The target is coactosin-like protein.

Target sequence: MATKIDKEACRAAYNLVRDDGSAVIWVTFRYDGATIVPGDQGADYQHFIQQCTDDVRLFAFVRFTTGDAMSKRSKFALITWIGEDVSGLQRAKTGTDKTLVKEVVQNFAKEFVISDRKELEEDFIRSELKKAGGANYDAQSE

Starting binder sequence: STEERILALHKVAVRLEARLSREPDEVFATGSPVAAAAVVRLTSQIATVNARKIYLFARLDREYEEAEEAAGGGGRHHHHHN

A model of the two together, with the target as the first chain:
């Protein structure tokens, strides 16, 4: 079955996370049959990690805010979580399906494909986003 | 088999994506023309592999549907069509 995406609903979830005024800092995109739809959302990064179980594959768009009160910056990550119990065929299909998610989730500093929960830890992701330099994908320079 | 071909192409895609992940950091750090050319080339190669995977998934779906028709007729064959 060819994978589809509910672009309107997924775009709304993406825009919610991009809105710095929103308390929502993460959304997931999940499979509802052959269609990728918005999943859960939240303000607590640890709650997002709890969604990433061994039998689940999902995508997530996450906001990380850095800096102090006078110079806040936001960087965004696209995370593809593929649990270790996900089959080889589903893993291969998820790798292809993320191109559909990228039609909706267009601006992010870095993408991650993760199967090890240690790589979901907030400090690790923040370190990787810092290495990206925030340059190309969120380049707001004059 | 179609499944084996899909899994083999996925391994290729993973390798290409790993190589691609290293190249933008190099372009950012050094402005390397070689690294910039590698980004373009790897992006194109990944797109080609993904298109082939999509084709093979569609073929696998047809093979499954054909197998289901043959097996679904196991309970009762209403018609014998060619």
């Amino acid at each position: 079955m060819a994978t589809k995406i509910d672009k309107e609903a997924c775009r709304a979830a993406y825009n919610l996370v991009r809105d710095d005024g929103s308390a929502v800092i993460w959304v997931t995109f999940r499979y509802d049959g052959a269609t990728i739809v918005p999943g859960d959302q939240g303000a607590d990064y640890q709650h997002f990690i709890q969604q990433c179980t061994d039998d689940v594959r999902l995508f997530a768009f996450v906001r990380f805010t850095t800096g102090d009160a006078m110079s806040k910056r936001s960087k965004f990550a696209l995370i593809t979580w593929i649990g270790e119990d996900v089959s080889g065929l589903q893993r291969a299909k998820t790798g292809t399906d993320k191109t559909l998610v990228k039609e909706v989730v267009q601006n992010f500093a870095k993408e991650f494909v993760i199967s090890d929960r240690k790589e979901l830890e907030e400090d690790f992701i923040r370190s990787e986003l810092k290495k990206a330099g925030g340059a190309n994908y969120d380049a707001q320079s004059e | 088999s179609t499944e084996e071909r899909i899994l083999a192409l996925h391994k290729v895609a993973v390798r290409l994506e790993a190589r691609l992940s290293r190249e933008p950091d190099e372009v950012f750090a050094t402005g390397s023309p070689v690294a910039a050319a590698a980004v373009v080339r790897l992006t194109s190669q990944i797109a080609t592999v993904n298109a082939r995977k999509i084709y093979l998934f569609a073929r696998l779906d047809r093979e499954y549907e054909e197998a289901e028709e043959a097996a679904g007729g196991g309970g009762r064959h209403h018609h014998h069509h060619n």

All structures and effects on binding here are a prediction model's estimates, presumably reasonable ones, and none has been measured.

## Mutant 1

Each mutant alters the template, meaning the best binder so far, which at first is the starting sequence. The replacement p.Phe28Tyr adds a hydroxyl to a helix 1 ring that rests against target Ala135. What it does to predicted binding is improve it, and the mutant becomes the template.

The binder shifts, bringing Tyr28 against target Gly133. Binder Pro24 now meets target Tyr137, and the binder's tail reaches the target, His81 at Lys93 and Asn82 through a backbone hydrogen bond to Gln90. The benefit may come from this repositioning as a whole.

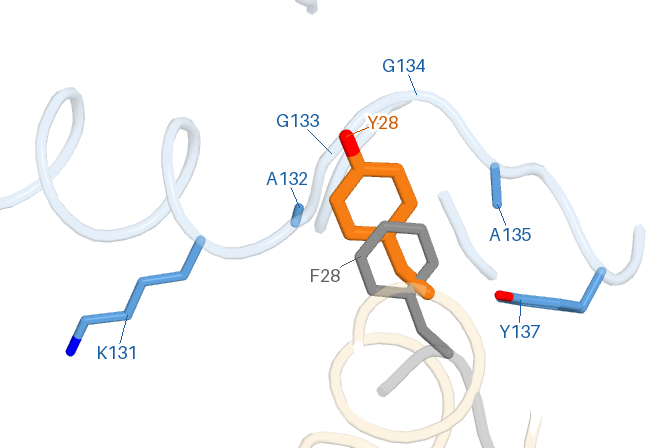
The p.Phe28Tyr site near target Gly133 and Ala135, with the old side chain gray, the new one orange and target residues blue. The close-ups each come from a single predicted structure, whose polar contacts are dashed; a bond that most other predictions lack is treated as absent in the text.

## Mutant 2

The replacement p.Glu3Lys reverses the charge of a helix 1 residue lying against target Leu89. I'd call it a heavy loser for predicted binding. The model can no longer place the binder reliably. Glu3 has no salt bridge to the target, so its contacts do not explain the damage.

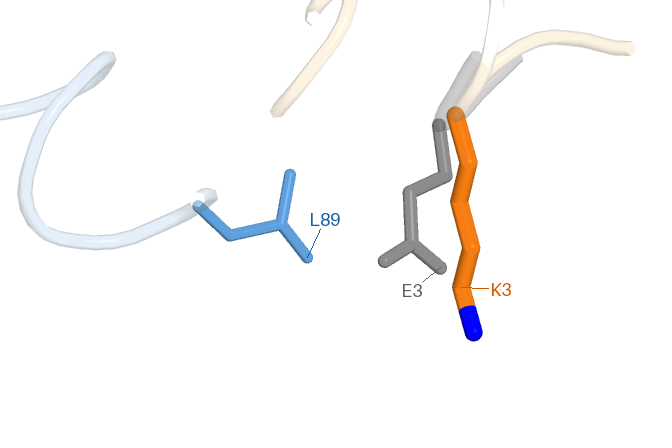
The p.Glu3Lys variant overlaid on the template's pose, by target Leu89.

## Mutant 3

This mutant combines p.Tyr28His, next to target Gly133, with p.Lys53Arg in helix 2. Lys53 leans on target Ala92 and Thr96 and hydrogen-bonds to the Ala92 backbone. Here the pair sharply lowers predicted binding.

His28 still touches Gly133, and Arg53 keeps the hydrogen bond and the Thr96 contact but stops packing against Ala92. Binder Leu7, Pro24 and His81 lose hold of target Leu89, Tyr137 and Lys93, respectively. The fit seems widely disturbed, and either replacement could be responsible.

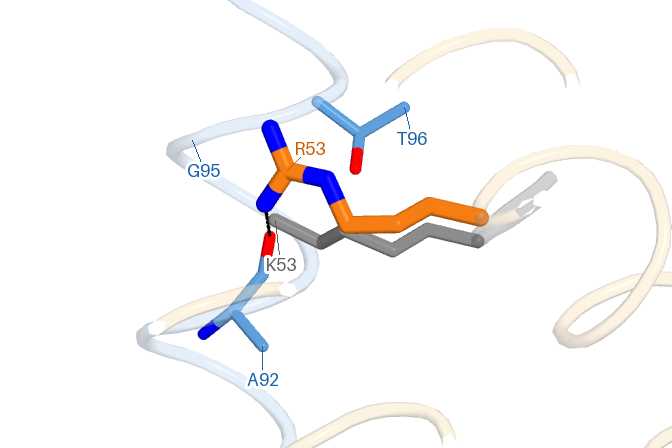
The p.Lys53Arg site with target Ala92, Gly95 and Thr96.

## Mutant 4

The replacement p.Thr43Asn changes a helix 2 residue with no lasting target contact. What it does to predicted binding is essentially nothing, so the template stands. Asn43 also stays clear of the target, which probably explains the tolerance. Binder His81 leaves target Lys93 at no evident cost.

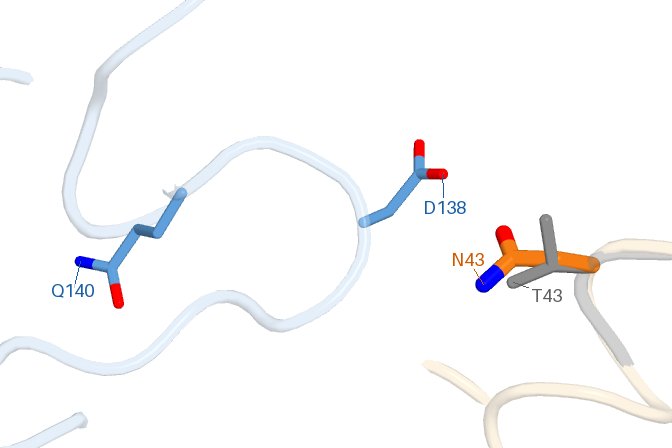
The p.Thr43Asn site with target Asp138 and Gln140.

## Mutant 5

In p.Ile6Glu, an acid replaces a hydrophobic helix 1 side chain nestled against target Leu89. I'd call it a major loser for predicted binding. No dependable complex emerges. A carboxylate is costly to strip of water, and a leucine likely offers it nothing in return.

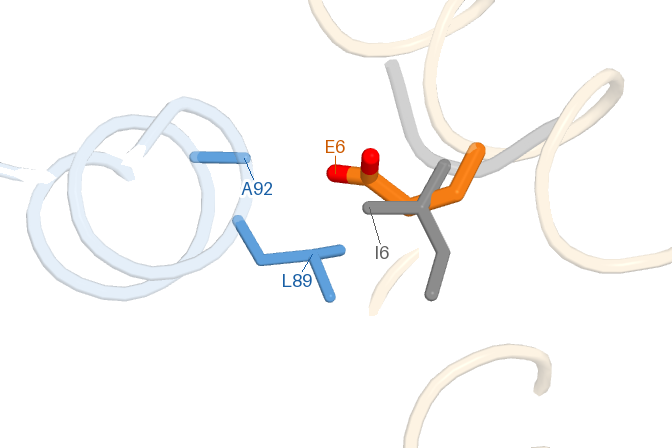
The p.Ile6Glu variant overlaid on the template's pose, by target Leu89 and Ala92.

## Mutant 6

The replacement p.Glu17Arg acts on a helix 1 residue that forms a salt bridge with target Lys98 and also lies near target Glu111. Here predicted binding falls steeply.

Arg17 faces Lys98 with a like charge. The binder shifts, the arginine pairs with Asp138 and Glu142 at the target's C-terminus, and binder Asn82 loses its bond to target Gln90. The new salt bridges apparently cannot make up for turning the attraction to Lys98 into repulsion.

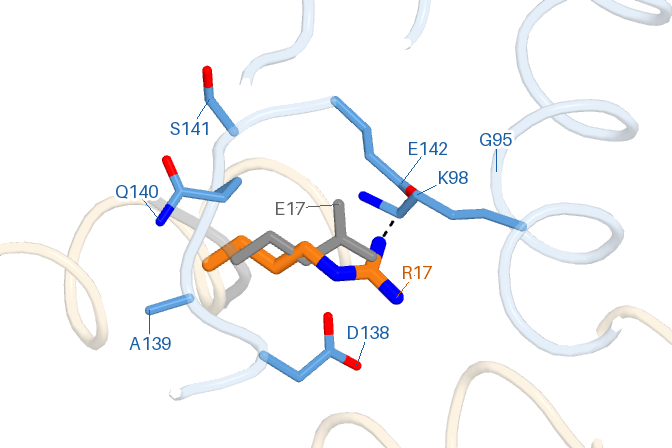
The p.Glu17Arg site with target Lys98, Asp138 and Glu142.

## Mutant 7

The replacement p.Lys53Asn shortens and neutralizes the side chain that touches target Ala92 and Thr96 and bonds to the Ala92 backbone. Relative to the template, it does little to predicted binding and is not kept. Asn53 retains only Thr96, and binder His81 parts from target Lys93. Neither the charge nor the backbone bond of Lys53 seems essential.

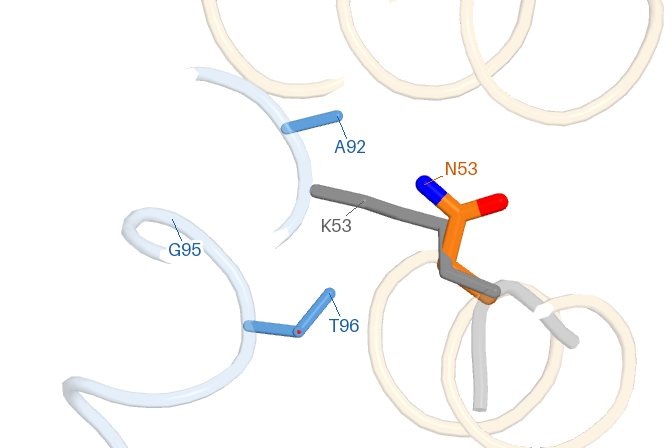
The p.Lys53Asn site with target Ala92, Gly95 and Thr96.

## Mutant 8

Helix 1 receives both p.His10Asn and p.Arg19Met. His10 sits against target Ala92, while Arg19 has no consistent partner on the target. I'd call the pair a winner for predicted binding, and both enter the template.

The smaller Asn10 still covers Ala92, and Met19 stays off the target. Binder Tyr28 adds a contact with target Ala132, and binder Asp25 settles against target Lys131, though near the like-charged Glu128. This end of the helix may sit more snugly, but neither replacement can be credited alone.

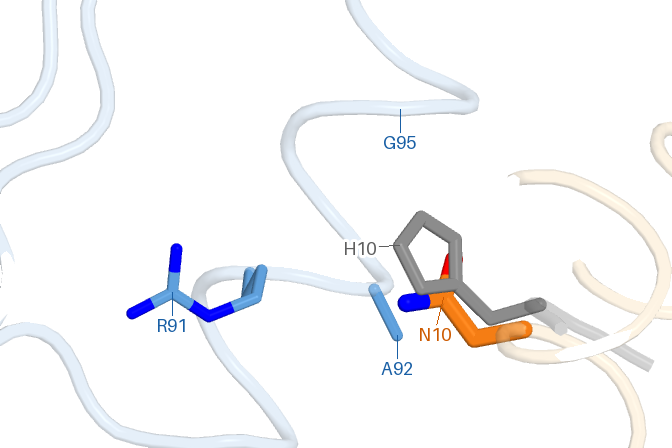
The p.His10Asn site with target Arg91, Ala92 and Gly95.

## Mutant 9

The replacement p.Thr43Leu puts a larger, hydrophobic side chain where threonine now just grazes target Tyr137. Here predicted binding drops. Leu43 finds no stable partner, binder Tyr28 loses target Ala132, and binder Asp25 moves away from target Glu128. Since asparagine was tolerated, leucine may be nudging the fit without burying any useful surface.

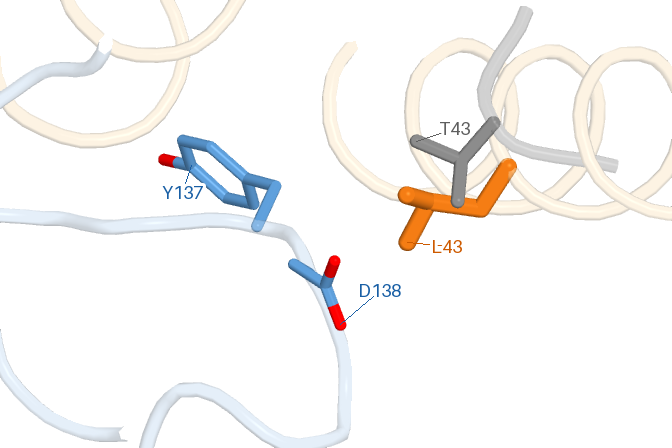
The p.Thr43Leu site with target Tyr137 and Asp138.

## Mutant 10

In p.Asn50Phe, a ring replaces a small helix 2 amide that touches target Thr96. What this does to predicted binding is reduce it greatly. Phe50 reaches target Thr99 as well as Thr96, but binder Tyr28 loses target Ala132. The ring is probably too bulky for this polar stretch of target helix, despite the added contact.

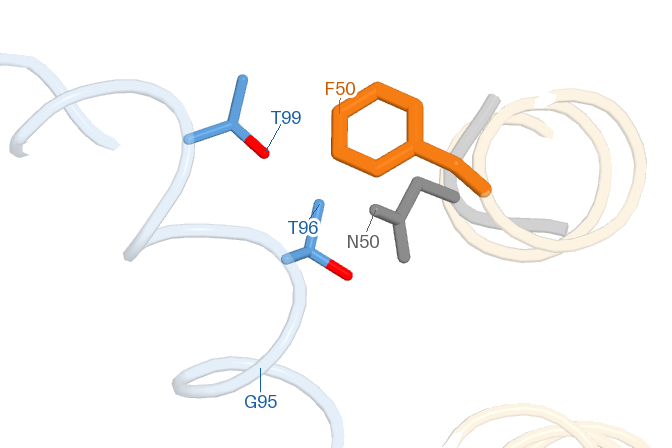
The p.Asn50Phe site with target Gly95, Thr96 and Thr99.

## Mutant 11

The replacement p.Tyr28Asn removes the ring lying on target Ala132 and Gly133. I'd call it neutral for predicted binding, and the template keeps tyrosine. Asn28 hydrogen-bonds to the Ala132 backbone, which plausibly offsets the lost packing against this loop.

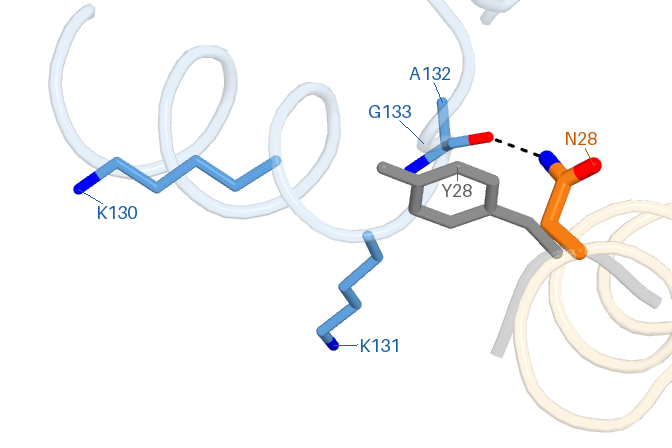
The p.Tyr28Asn site with target Lys131, Ala132 and Gly133.

## Mutant 12

The replacement p.Phe57Trp enlarges a helix 2 ring that presses on target Ala92 and Lys93. Here predicted binding plunges. The model finds no convincing arrangement for the complex, suggesting that the indole does not fit the space phenylalanine fills.

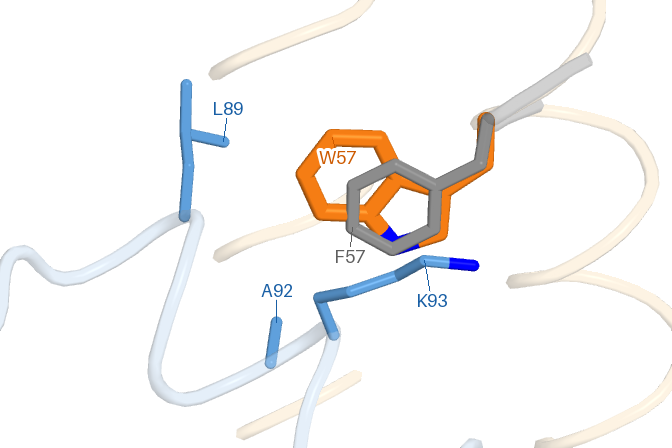
The p.Phe57Trp site with target Leu89, Ala92 and Lys93.

## Mutant 13

In p.Leu7Pro, proline replaces the helix 1 leucine covering target Gly88 and Leu89. The effect on predicted binding is a large reduction, and the binder's placement becomes uncertain. Proline removes hydrophobic reach and cannot donate a helical backbone hydrogen bond, so it probably harms both the contact and the helix.

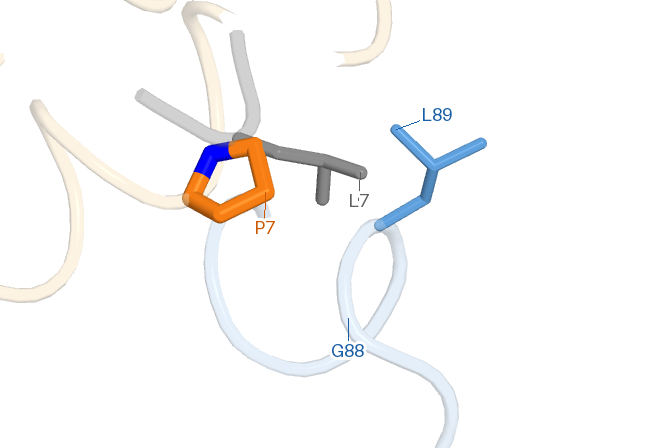
The p.Leu7Pro site with target Gly88 and Leu89.

## Mutant 14

The replacement p.Pro24Lys changes a helix 1 residue in contact with target Tyr137. I'd call it a winner for predicted binding, and it joins the template. Lys24 holds no regular contact with the target, so contacts do not explain the gain. Removing proline may ease the local backbone, or the added positive charge may suit the target's acidic C-terminus.

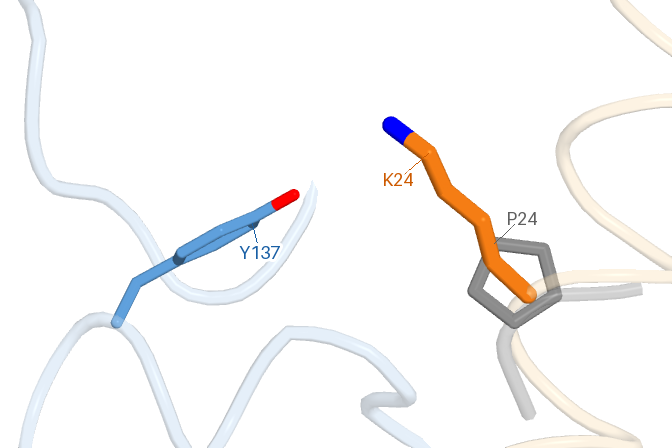
The p.Pro24Lys site with target Tyr137.

## Mutant 15

The replacement p.Lys53Arg now comes alone, at the lysine that touches target Ala92 and Thr96 and bonds to the Ala92 backbone. Here it lowers predicted binding.

Arg53 keeps the backbone bond and adds one to Thr96, but no longer packs against Ala92. Binder Phe57 gains target Leu89 while binder Leu7 loses it, the same loss as in mutant 3. With the smaller asparagine tolerated, arginine's bulk is a likelier problem than any shortage of hydrogen bonds.

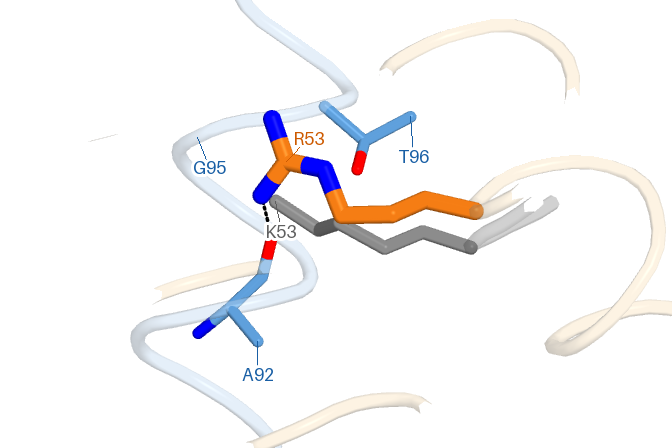
The p.Lys53Arg site with target Ala92, Gly95 and Thr96.

## Mutant 16

The replacement p.Ala18Lys adds a charge at a helix 1 position that does not engage the target. It does essentially nothing to predicted binding and is not carried forward. Lys18 also remains out of contact, presumably in solvent. Binder Lys24 gains a salt bridge to target Asp138 and binder Asn82 touches target Ala34, without apparent benefit.

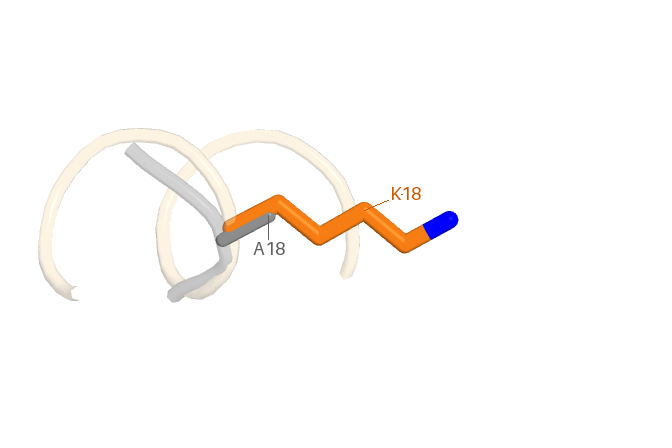
The p.Ala18Lys site, with no target residue near enough to draw.

## Mutant 17

In p.Phe57Gln, a flexible polar chain replaces the ring on target Ala92 and Lys93. I'd call it a severe loser for predicted binding. As with tryptophan, no trustworthy complex results. The site seems to need both the hydrophobic face and the size of phenylalanine.

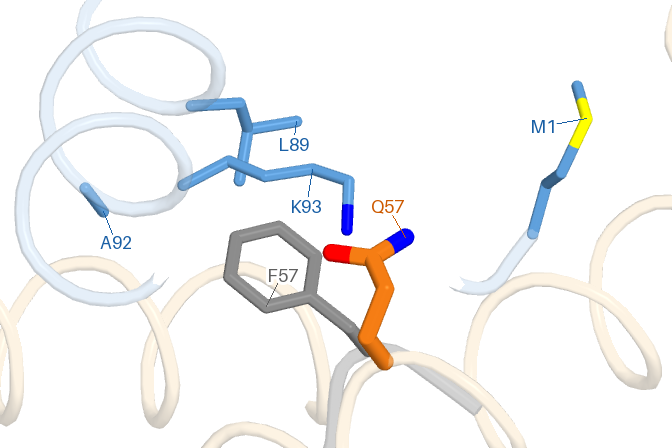
The p.Phe57Gln variant overlaid on the template's pose, by target Leu89, Ala92 and Lys93.

## Mutant 18

This mutant pairs p.Leu7Ala with p.Asp25Arg. Leu7 covers target Gly88 and Leu89, while Asp25 forms a salt bridge with target Lys110, touches Lys131 and lies near Glu128. Here predicted binding falls drastically, and the model cannot settle on a placement. Alanine probably leaves a gap at Leu89, and arginine would face two lysines, but their effects cannot be separated.

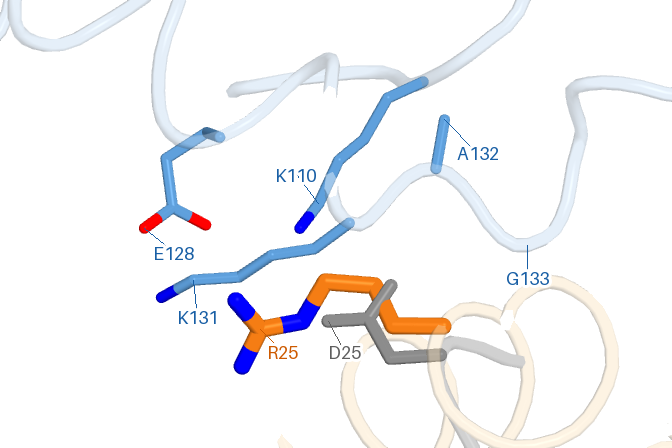
The p.Asp25Arg variant overlaid on the template's pose, by target Lys110, Glu128 and Lys131.

## What the predictions favor

The best design is mutant 14, which carries p.His10Asn, p.Arg19Met, p.Pro24Lys and p.Phe28Tyr. Its interface is confidently modelled, and it is predicted to bind far better than the starting design.

Final binder sequence: STEERILALNKVAVRLEAMLSREKDEVYATGSPVAAAAVVRLTSQIATVNARKIYLFARLDREYEEAEEAAGGGGRHHHHHN

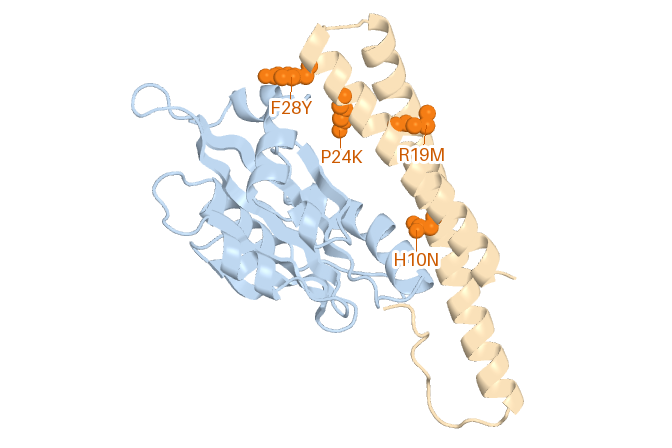
The final complex, with the target pale blue, the binder pale orange and side chains that differ from the start as orange spheres.

The predictions favor a close fit along the target helix from Gly88 to Thr99. Binder Ile6, Leu7 and Leu60 give target Leu89 hydrophobic cover, with Glu3 alongside, and Phe57 lies on target Ala92 and Lys93. Binder Asn10 and Ile54 add contacts with target Ala92 and Thr96, respectively. Near Thr96, the model prefers asparagine at binder position 50 and accepts lysine or asparagine at 53.

Further along helix 1, the predictions favor an acid at 17 opposite target Lys98. The acid at 25 pairs with target Lys110, though it was never changed alone. Position 28 does well with tyrosine packing against target Lys131 through Ala135, and about equally with asparagine bonding to the backbone. Lysine is preferred to proline at 24.

The changes to avoid, by these predictions, are charge reversal at 3 or 17, an acid at 6, proline at 7, leucine at 43, extra bulk at 50, 53 or 57, and a polar chain at 57. Added contacts do not by themselves mean better predicted binding.